# Nanobody variants against a PIN domain-containing protein

An aspartate in a loop of the target, a PIN domain-containing protein, lies at the heart of this binding site, where several residues of the starting nanobody meet it. Nearby helices offer a mix of hydrophobic and charged side chains. All structures here are computer models, and their effects on binding are predicted rather than measured.

Target sequence: MTLLLDTHAFLWWLDDPQLLSKAARKAIGDGKNTVYVSAAVVWEIAIKRALGKLDAPHDLEAAMTANRFLLLPITVPHVLAVETLPDHHRDPFDRLLIAQARHEGFKFVSRDSHVARYGVPHIVA

Starting nanobody (VHH) sequence: QLQLVESGGGLVQAGGSLRLSCTASGSYRGIGWFRQGPGKEREFVANIFAFSGRTYYVDSVKGRFTISRDNAKNTLYLQMNSLKSEDTAVYYCAASSFFEIDDYEYWGKGTRVTVSS

Residues are numbered sequentially along each chain, not by an antibody scheme. Each mutant is made from the parent, meaning the best design up to that point.

## 1. F99K

Q: The binder's Phe99 rests against the target's Leu11, Trp12 and Asp15, and its backbone hydrogen-bonds to that of Asp55. True or false: F99K would cost the binder some binding.

A: True, a large loss is predicted. The mutant cannot be placed on the target with confidence. Although lysine might pair with Asp15, its charge probably suits the hydrophobic surface of Leu11 and Trp12 poorly.

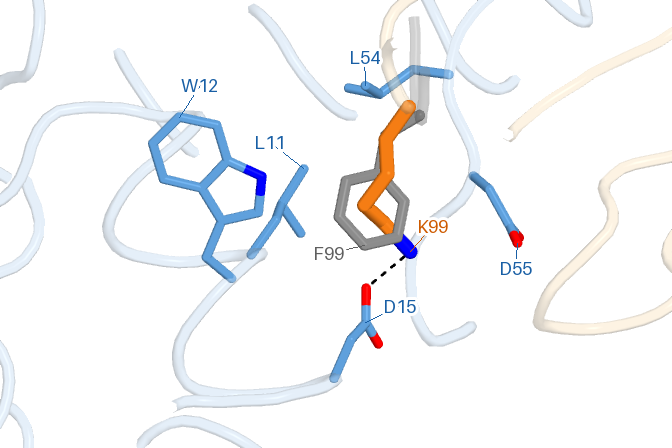
F99K is shown with the old side chain in gray, the new one in orange, and target residues including Leu11, Trp12 and Asp15 in blue. Dashes in these pictures mark polar contacts in a single prediction; the discussion ignores those that don't recur across predictions.

## 2. Y56F

Q: The binder's Tyr56 hydrogen-bonds to the backbone of target Arg49 and lies against Gly52. Is Y56F likely to make the binder stickier?

A: No, it is predicted to be less sticky, and no reliable binding pose emerges. Phenylalanine keeps the ring and lacks only the hydroxyl, which suggests that this polar tip helps seat the binder.

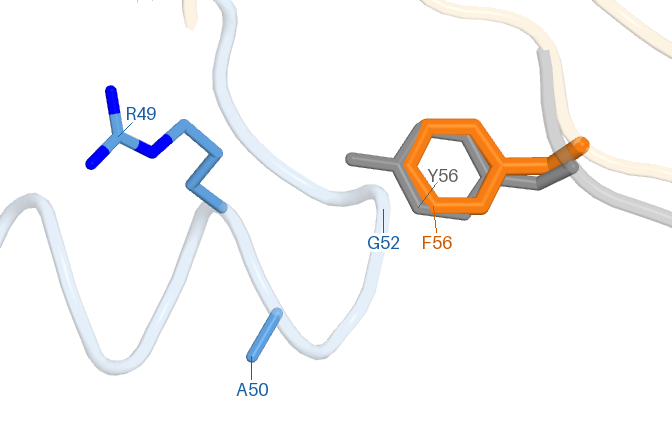
Y56F is shown beside target Arg49, Ala50 and Gly52.

## 3. Y56N

Q: Suppose Y56N replaces the same tyrosine, which reaches target Gly52 and the Arg49 backbone, with a small amide. Would this be a poorer binder?

A: Yes, a poorer one is expected. The modelled complex is too uncertain to read. Asparagine can form hydrogen bonds, but it may lack the reach and flat surface of tyrosine.

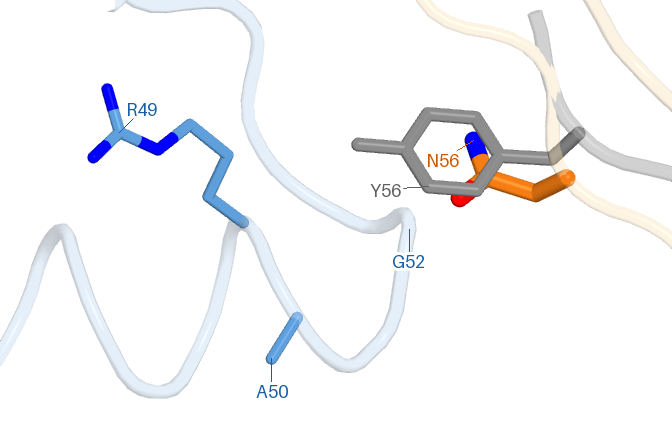
Y56N appears with target Arg49, Ala50 and Gly52.

## 4. R29K

Q: The binder's Arg29 forms a salt bridge with target Asp15. What happens to binding when the binder carries R29K?

A: Predicted binding improves, and this mutant becomes the parent. Lys29 makes the same salt bridge, so a positive charge still faces the acidic side chain. The contacts do not explain why lysine does better.

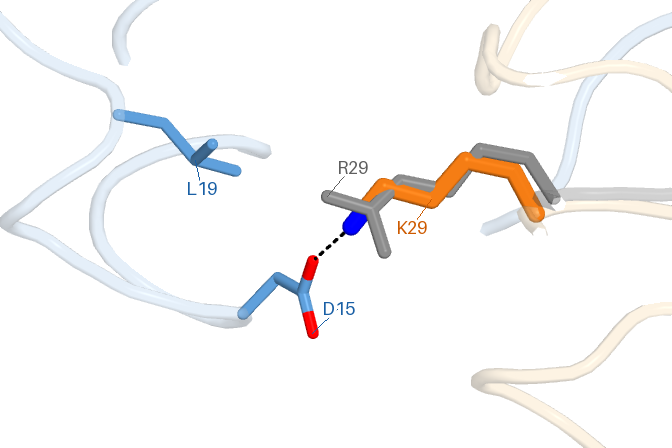
R29K is drawn near target Asp15 and Leu19.

## 5. S52L

Q: The binder's Ser52 hydrogen-bonds to target Asp55 through both its backbone and its hydroxyl. Does S52L compromise binding relative to the parent?

A: Yes, severely, according to the prediction, and the binder's placement becomes uncertain. Leucine has no hydroxyl to offer the aspartate, and its branched bulk may crowd a close polar contact.

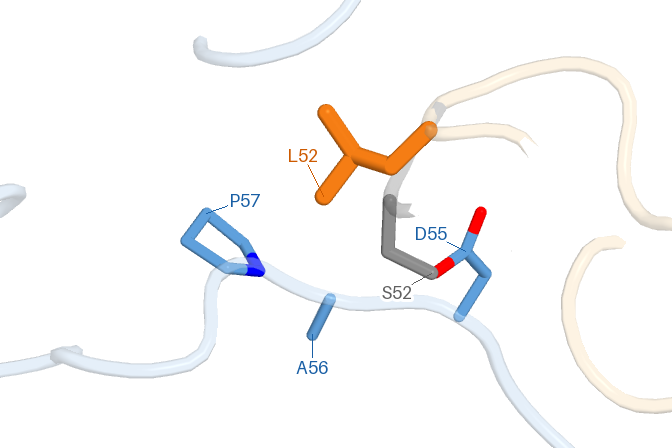
S52L is shown with target Asp55, Ala56 and Pro57.

## 6. Y56S

Q: The parent's Tyr56 meets target Gly52 and bonds to the Arg49 backbone. True or false: Y56S, which keeps a hydroxyl but drops the ring, would cost binding.

A: True, computed binding falls sharply. There is no dependable model of the new contacts. Serine's hydroxyl sits close to the main chain, probably too far back to stand in for tyrosine's.

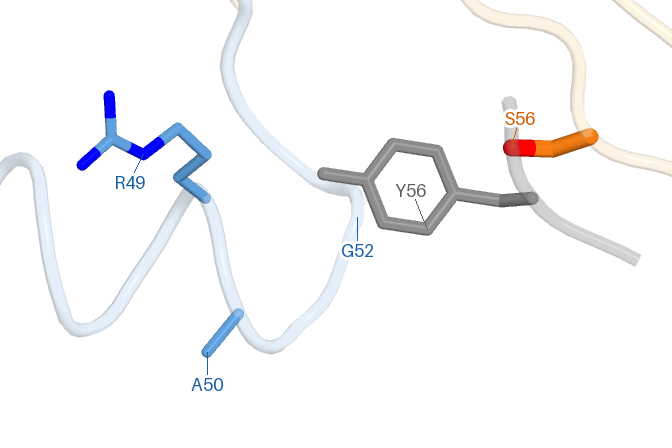
Target Arg49, Ala50 and Gly52 are drawn around Y56S.

## 7. F51W

Q: The binder's Phe51 nestles against target Leu14, Ala56 and Pro57, while its backbone hydrogen-bonds to Asp55. Is F51W likely to make the binder stickier?

A: Yes, it is predicted to be stickier, and F51W joins R29K in the parent. Trp51 keeps those contacts and also presses against target Leu11, Asp15 and Asp55. The larger ring probably fills more of the space between helix and loop.

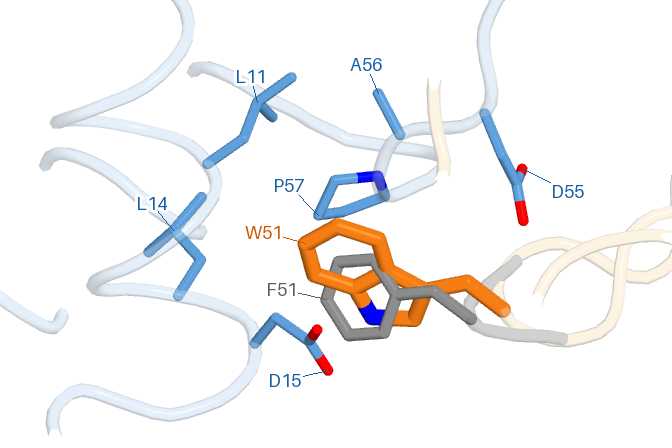
F51W is shown among target Leu11, Leu14, Asp15, Asp55, Ala56 and Pro57.

## 8. Y56W

Q: Suppose Y56W puts tryptophan where the binder's tyrosine touches target Gly52 and bonds to the Arg49 backbone. Would the binder become poorer?

A: Yes, it is modelled as a poorer binder. Trp56 lies against target Ala50 and Gly52 but makes no hydrogen bond to Arg49. Extra aromatic surface apparently does not make up for the missing hydroxyl.

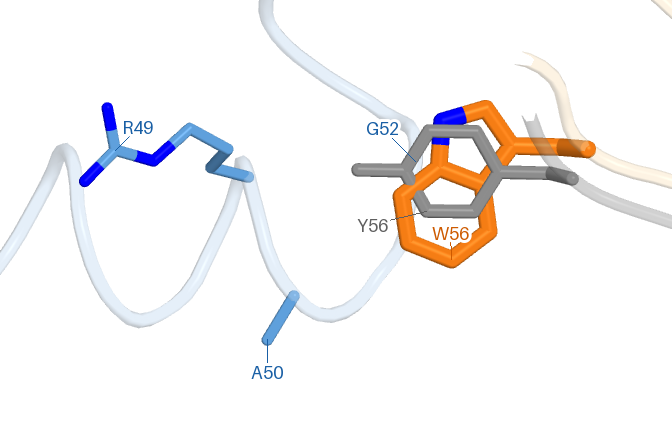
Y56W is pictured next to target Arg49, Ala50 and Gly52.

## 9. E100V

Q: The binder's Glu100 forms a salt bridge with target Lys48, hydrogen-bonds to His8, and lies along Lys48 and Leu54. What happens to binding with E100V?

A: Predicted binding deteriorates greatly. Val100 touches target His8 and Leu54, but both polar links vanish. Nearby contacts also shift, with binder Phe99 trading target His8 for Asp15. Losing the carboxylate that pairs with Lys48 is the likeliest cause.

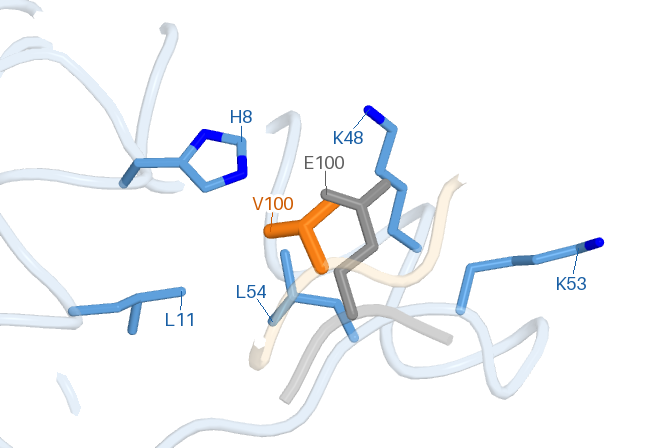
E100V is shown with target His8, Lys48 and Leu54.

## 10. W51R

Q: The binder's Trp51 spans target Leu11, Leu14 and Asp15 on the helix and Asp55 to Pro57 on the loop. Does W51R compromise binding relative to the parent?

A: No, it roughly matches the parent in predicted binding, and Trp51 stays. Arg51 covers less of the target, but forms a salt bridge with Asp55 and a hydrogen bond to the Ala56 backbone. Binder Lys29 gains a salt bridge to target Asp16 and contact with Leu19, while binder Arg54 leaves the like-charged target Arg49. Better charge pairing may offset the lost packing.

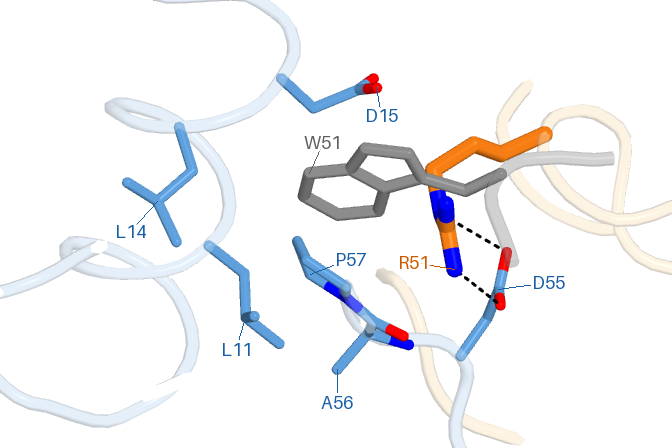
W51R appears among target Leu11, Leu14, Asp15, Asp55, Ala56 and Pro57.

## 11. I101D

Q: The binder's Ile101 shares a backbone-to-backbone hydrogen bond with target Lys53. True or false: I101D would cost the binder some binding.

A: True, and the predicted loss is large. Asp101 keeps that bond and touches Lys53 without forming a salt bridge, while binder Glu100 loses its packing against target Lys48. A second negative charge right beside Glu100 may unsettle that neighbor.

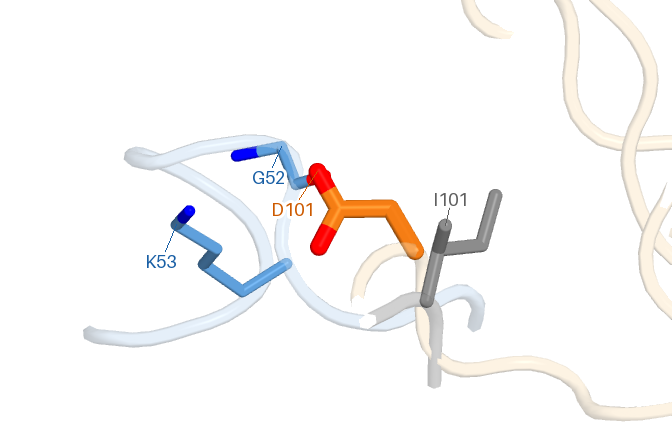
I101D is drawn beside target Gly52 and Lys53.

## 12. Y56T

Q: The parent's Tyr56 contacts target Gly52 and the backbone of Arg49. Is Y56T likely to make the binder stickier?

A: No, it is expected to be less sticky. Thr56 only grazes Gly52, and the hydrogen bond to Arg49 is gone. Like serine, threonine seems too short to bring its hydroxyl to the target backbone.

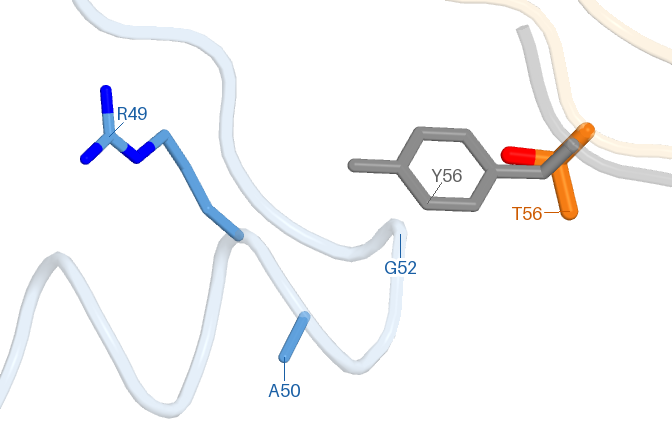
Y56T is shown facing target Arg49, Ala50 and Gly52.

## 13. S52H

Q: Suppose S52H replaces the binder serine whose hydroxyl and backbone both hold target Asp55. Would this be a poorer binder?

A: Yes, a far poorer one by prediction. His52 keeps the backbone bond to Asp55, leans on target Arg49 and Asp55, and adds hydrogen bonds to the Leu54 and Ala56 backbones. The side-chain bond to Asp55 is lost, however. Together with S52L, this suggests that a small side chain bonded to the aspartate is worth more than additional contacts.

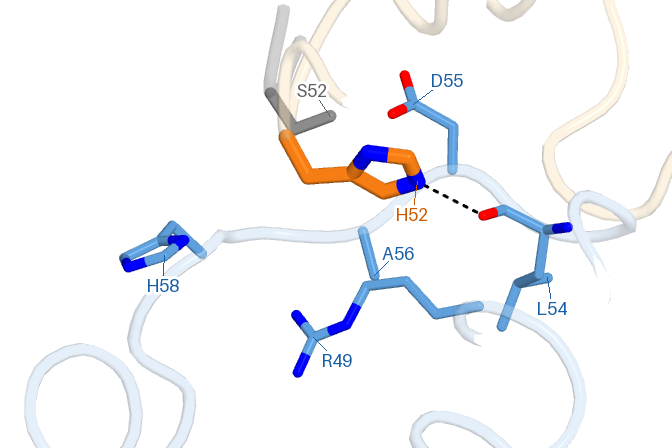
S52H is pictured with target Arg49, Leu54, Asp55 and Ala56.

## 14. Y56Q

Q: The binder's Tyr56 rests on target Gly52 and bonds to the Arg49 backbone. What happens to binding when the binder carries Y56Q?

A: Computed binding deteriorates steeply. Gln56 still touches Gly52 and hydrogen-bonds to its backbone, while binder Arg54 picks up a bond to the target's Arg49 backbone. A flexible amide may be a poor substitute for a rigid ring, though the contacts leave the size of the loss unexplained.

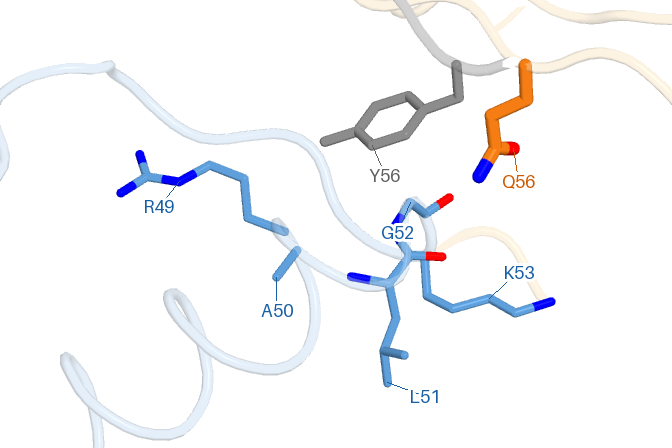
Y56Q is shown along target residues Arg49 to Lys53.

## 15. E100W

Q: The binder's Glu100 pairs with target Lys48, hydrogen-bonds to His8 and touches Leu54. Does E100W compromise binding relative to the parent?

A: Yes, predicted binding suffers badly. Trp100 sits against His8 and Leu54 with neither polar link, and binder Phe99 loses touch with target His8. Small and large hydrophobic replacements thus fare alike, pointing to a need for glutamate's charge and hydrogen bonding.

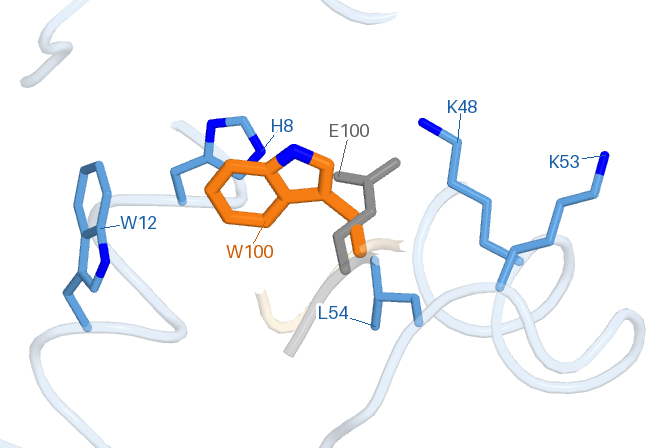
E100W is drawn with target His8, Trp12, Lys48 and Leu54.

## 16. F99L

Q: In the parent, Phe99 lies against target His8, Leu11 and Trp12, with a backbone bond to Asp55. True or false: F99L would cost the binder some binding.

A: False, it is predicted to gain binding, and the change is kept. Leu99 touches target Leu11 and Asp15 and retains the backbone bond, while binder Glu100 now also rests against target His8. Leucine may preserve the hydrophobic character that lysine lacks while leaving Glu100 more room.

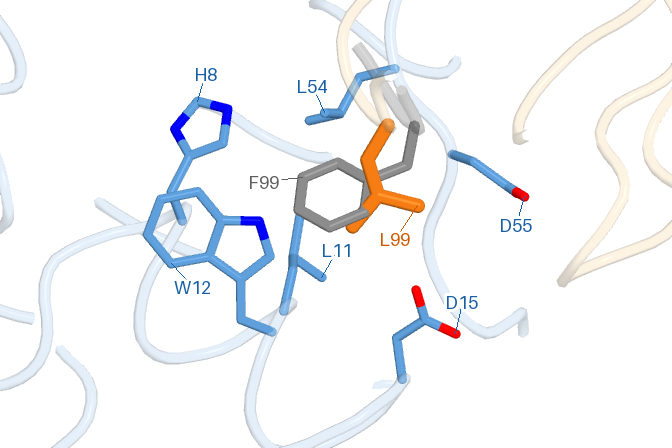
F99L is shown among target His8, Leu11, Trp12, Asp15 and Asp55.

## What this target wants from a binder

The best design overall is R29K+F51W+F99L. It is predicted to bind far better than the start, and its interface is modelled with confidence.

Final sequence: QLQLVESGGGLVQAGGSLRLSCTASGSYKGIGWFRQGPGKEREFVANIFAWSGRTYYVDSVKGRFTISRDNAKNTLYLQMNSLKSEDTAVYYCAASSFLEIDDYEYWGKGTRVTVSS

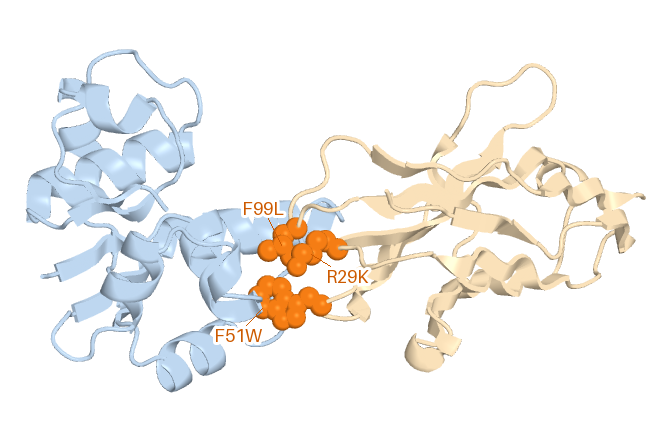
The whole final complex is shown with the target in pale blue, the binder in pale orange, and the side chains changed by R29K+F51W+F99L as orange spheres.

The predictions favor a binder that grips the target loop with hydrogen bonds. The backbones of binder residues 51, 52 and 99 all bond to target Asp55, as does the small hydroxyl side chain of Ser52, and the backbone of binder Ile101 pairs with target Lys53. Around this core they favor complementary charges, with binder Glu100 facing target Lys48 and His8, and binder Lys29 facing target Asp15.

Against the target helix bearing Leu11 and Leu14, the preferred binder side chains are a broad tryptophan at 51 and a moderately sized, hydrophobic leucine at 99. Arginine at 51 does about as well through different contacts. At binder position 56, tyrosine outranks every replacement tried. It still lies on target Gly52 in the final model, but its bond to Arg49 is absent there, so that bond may be only part of its value.

The binder changes that the predictions disfavor are bulk at 52, replacement of Tyr56, lysine at 99, hydrophobic residues at 100 and aspartate at 101.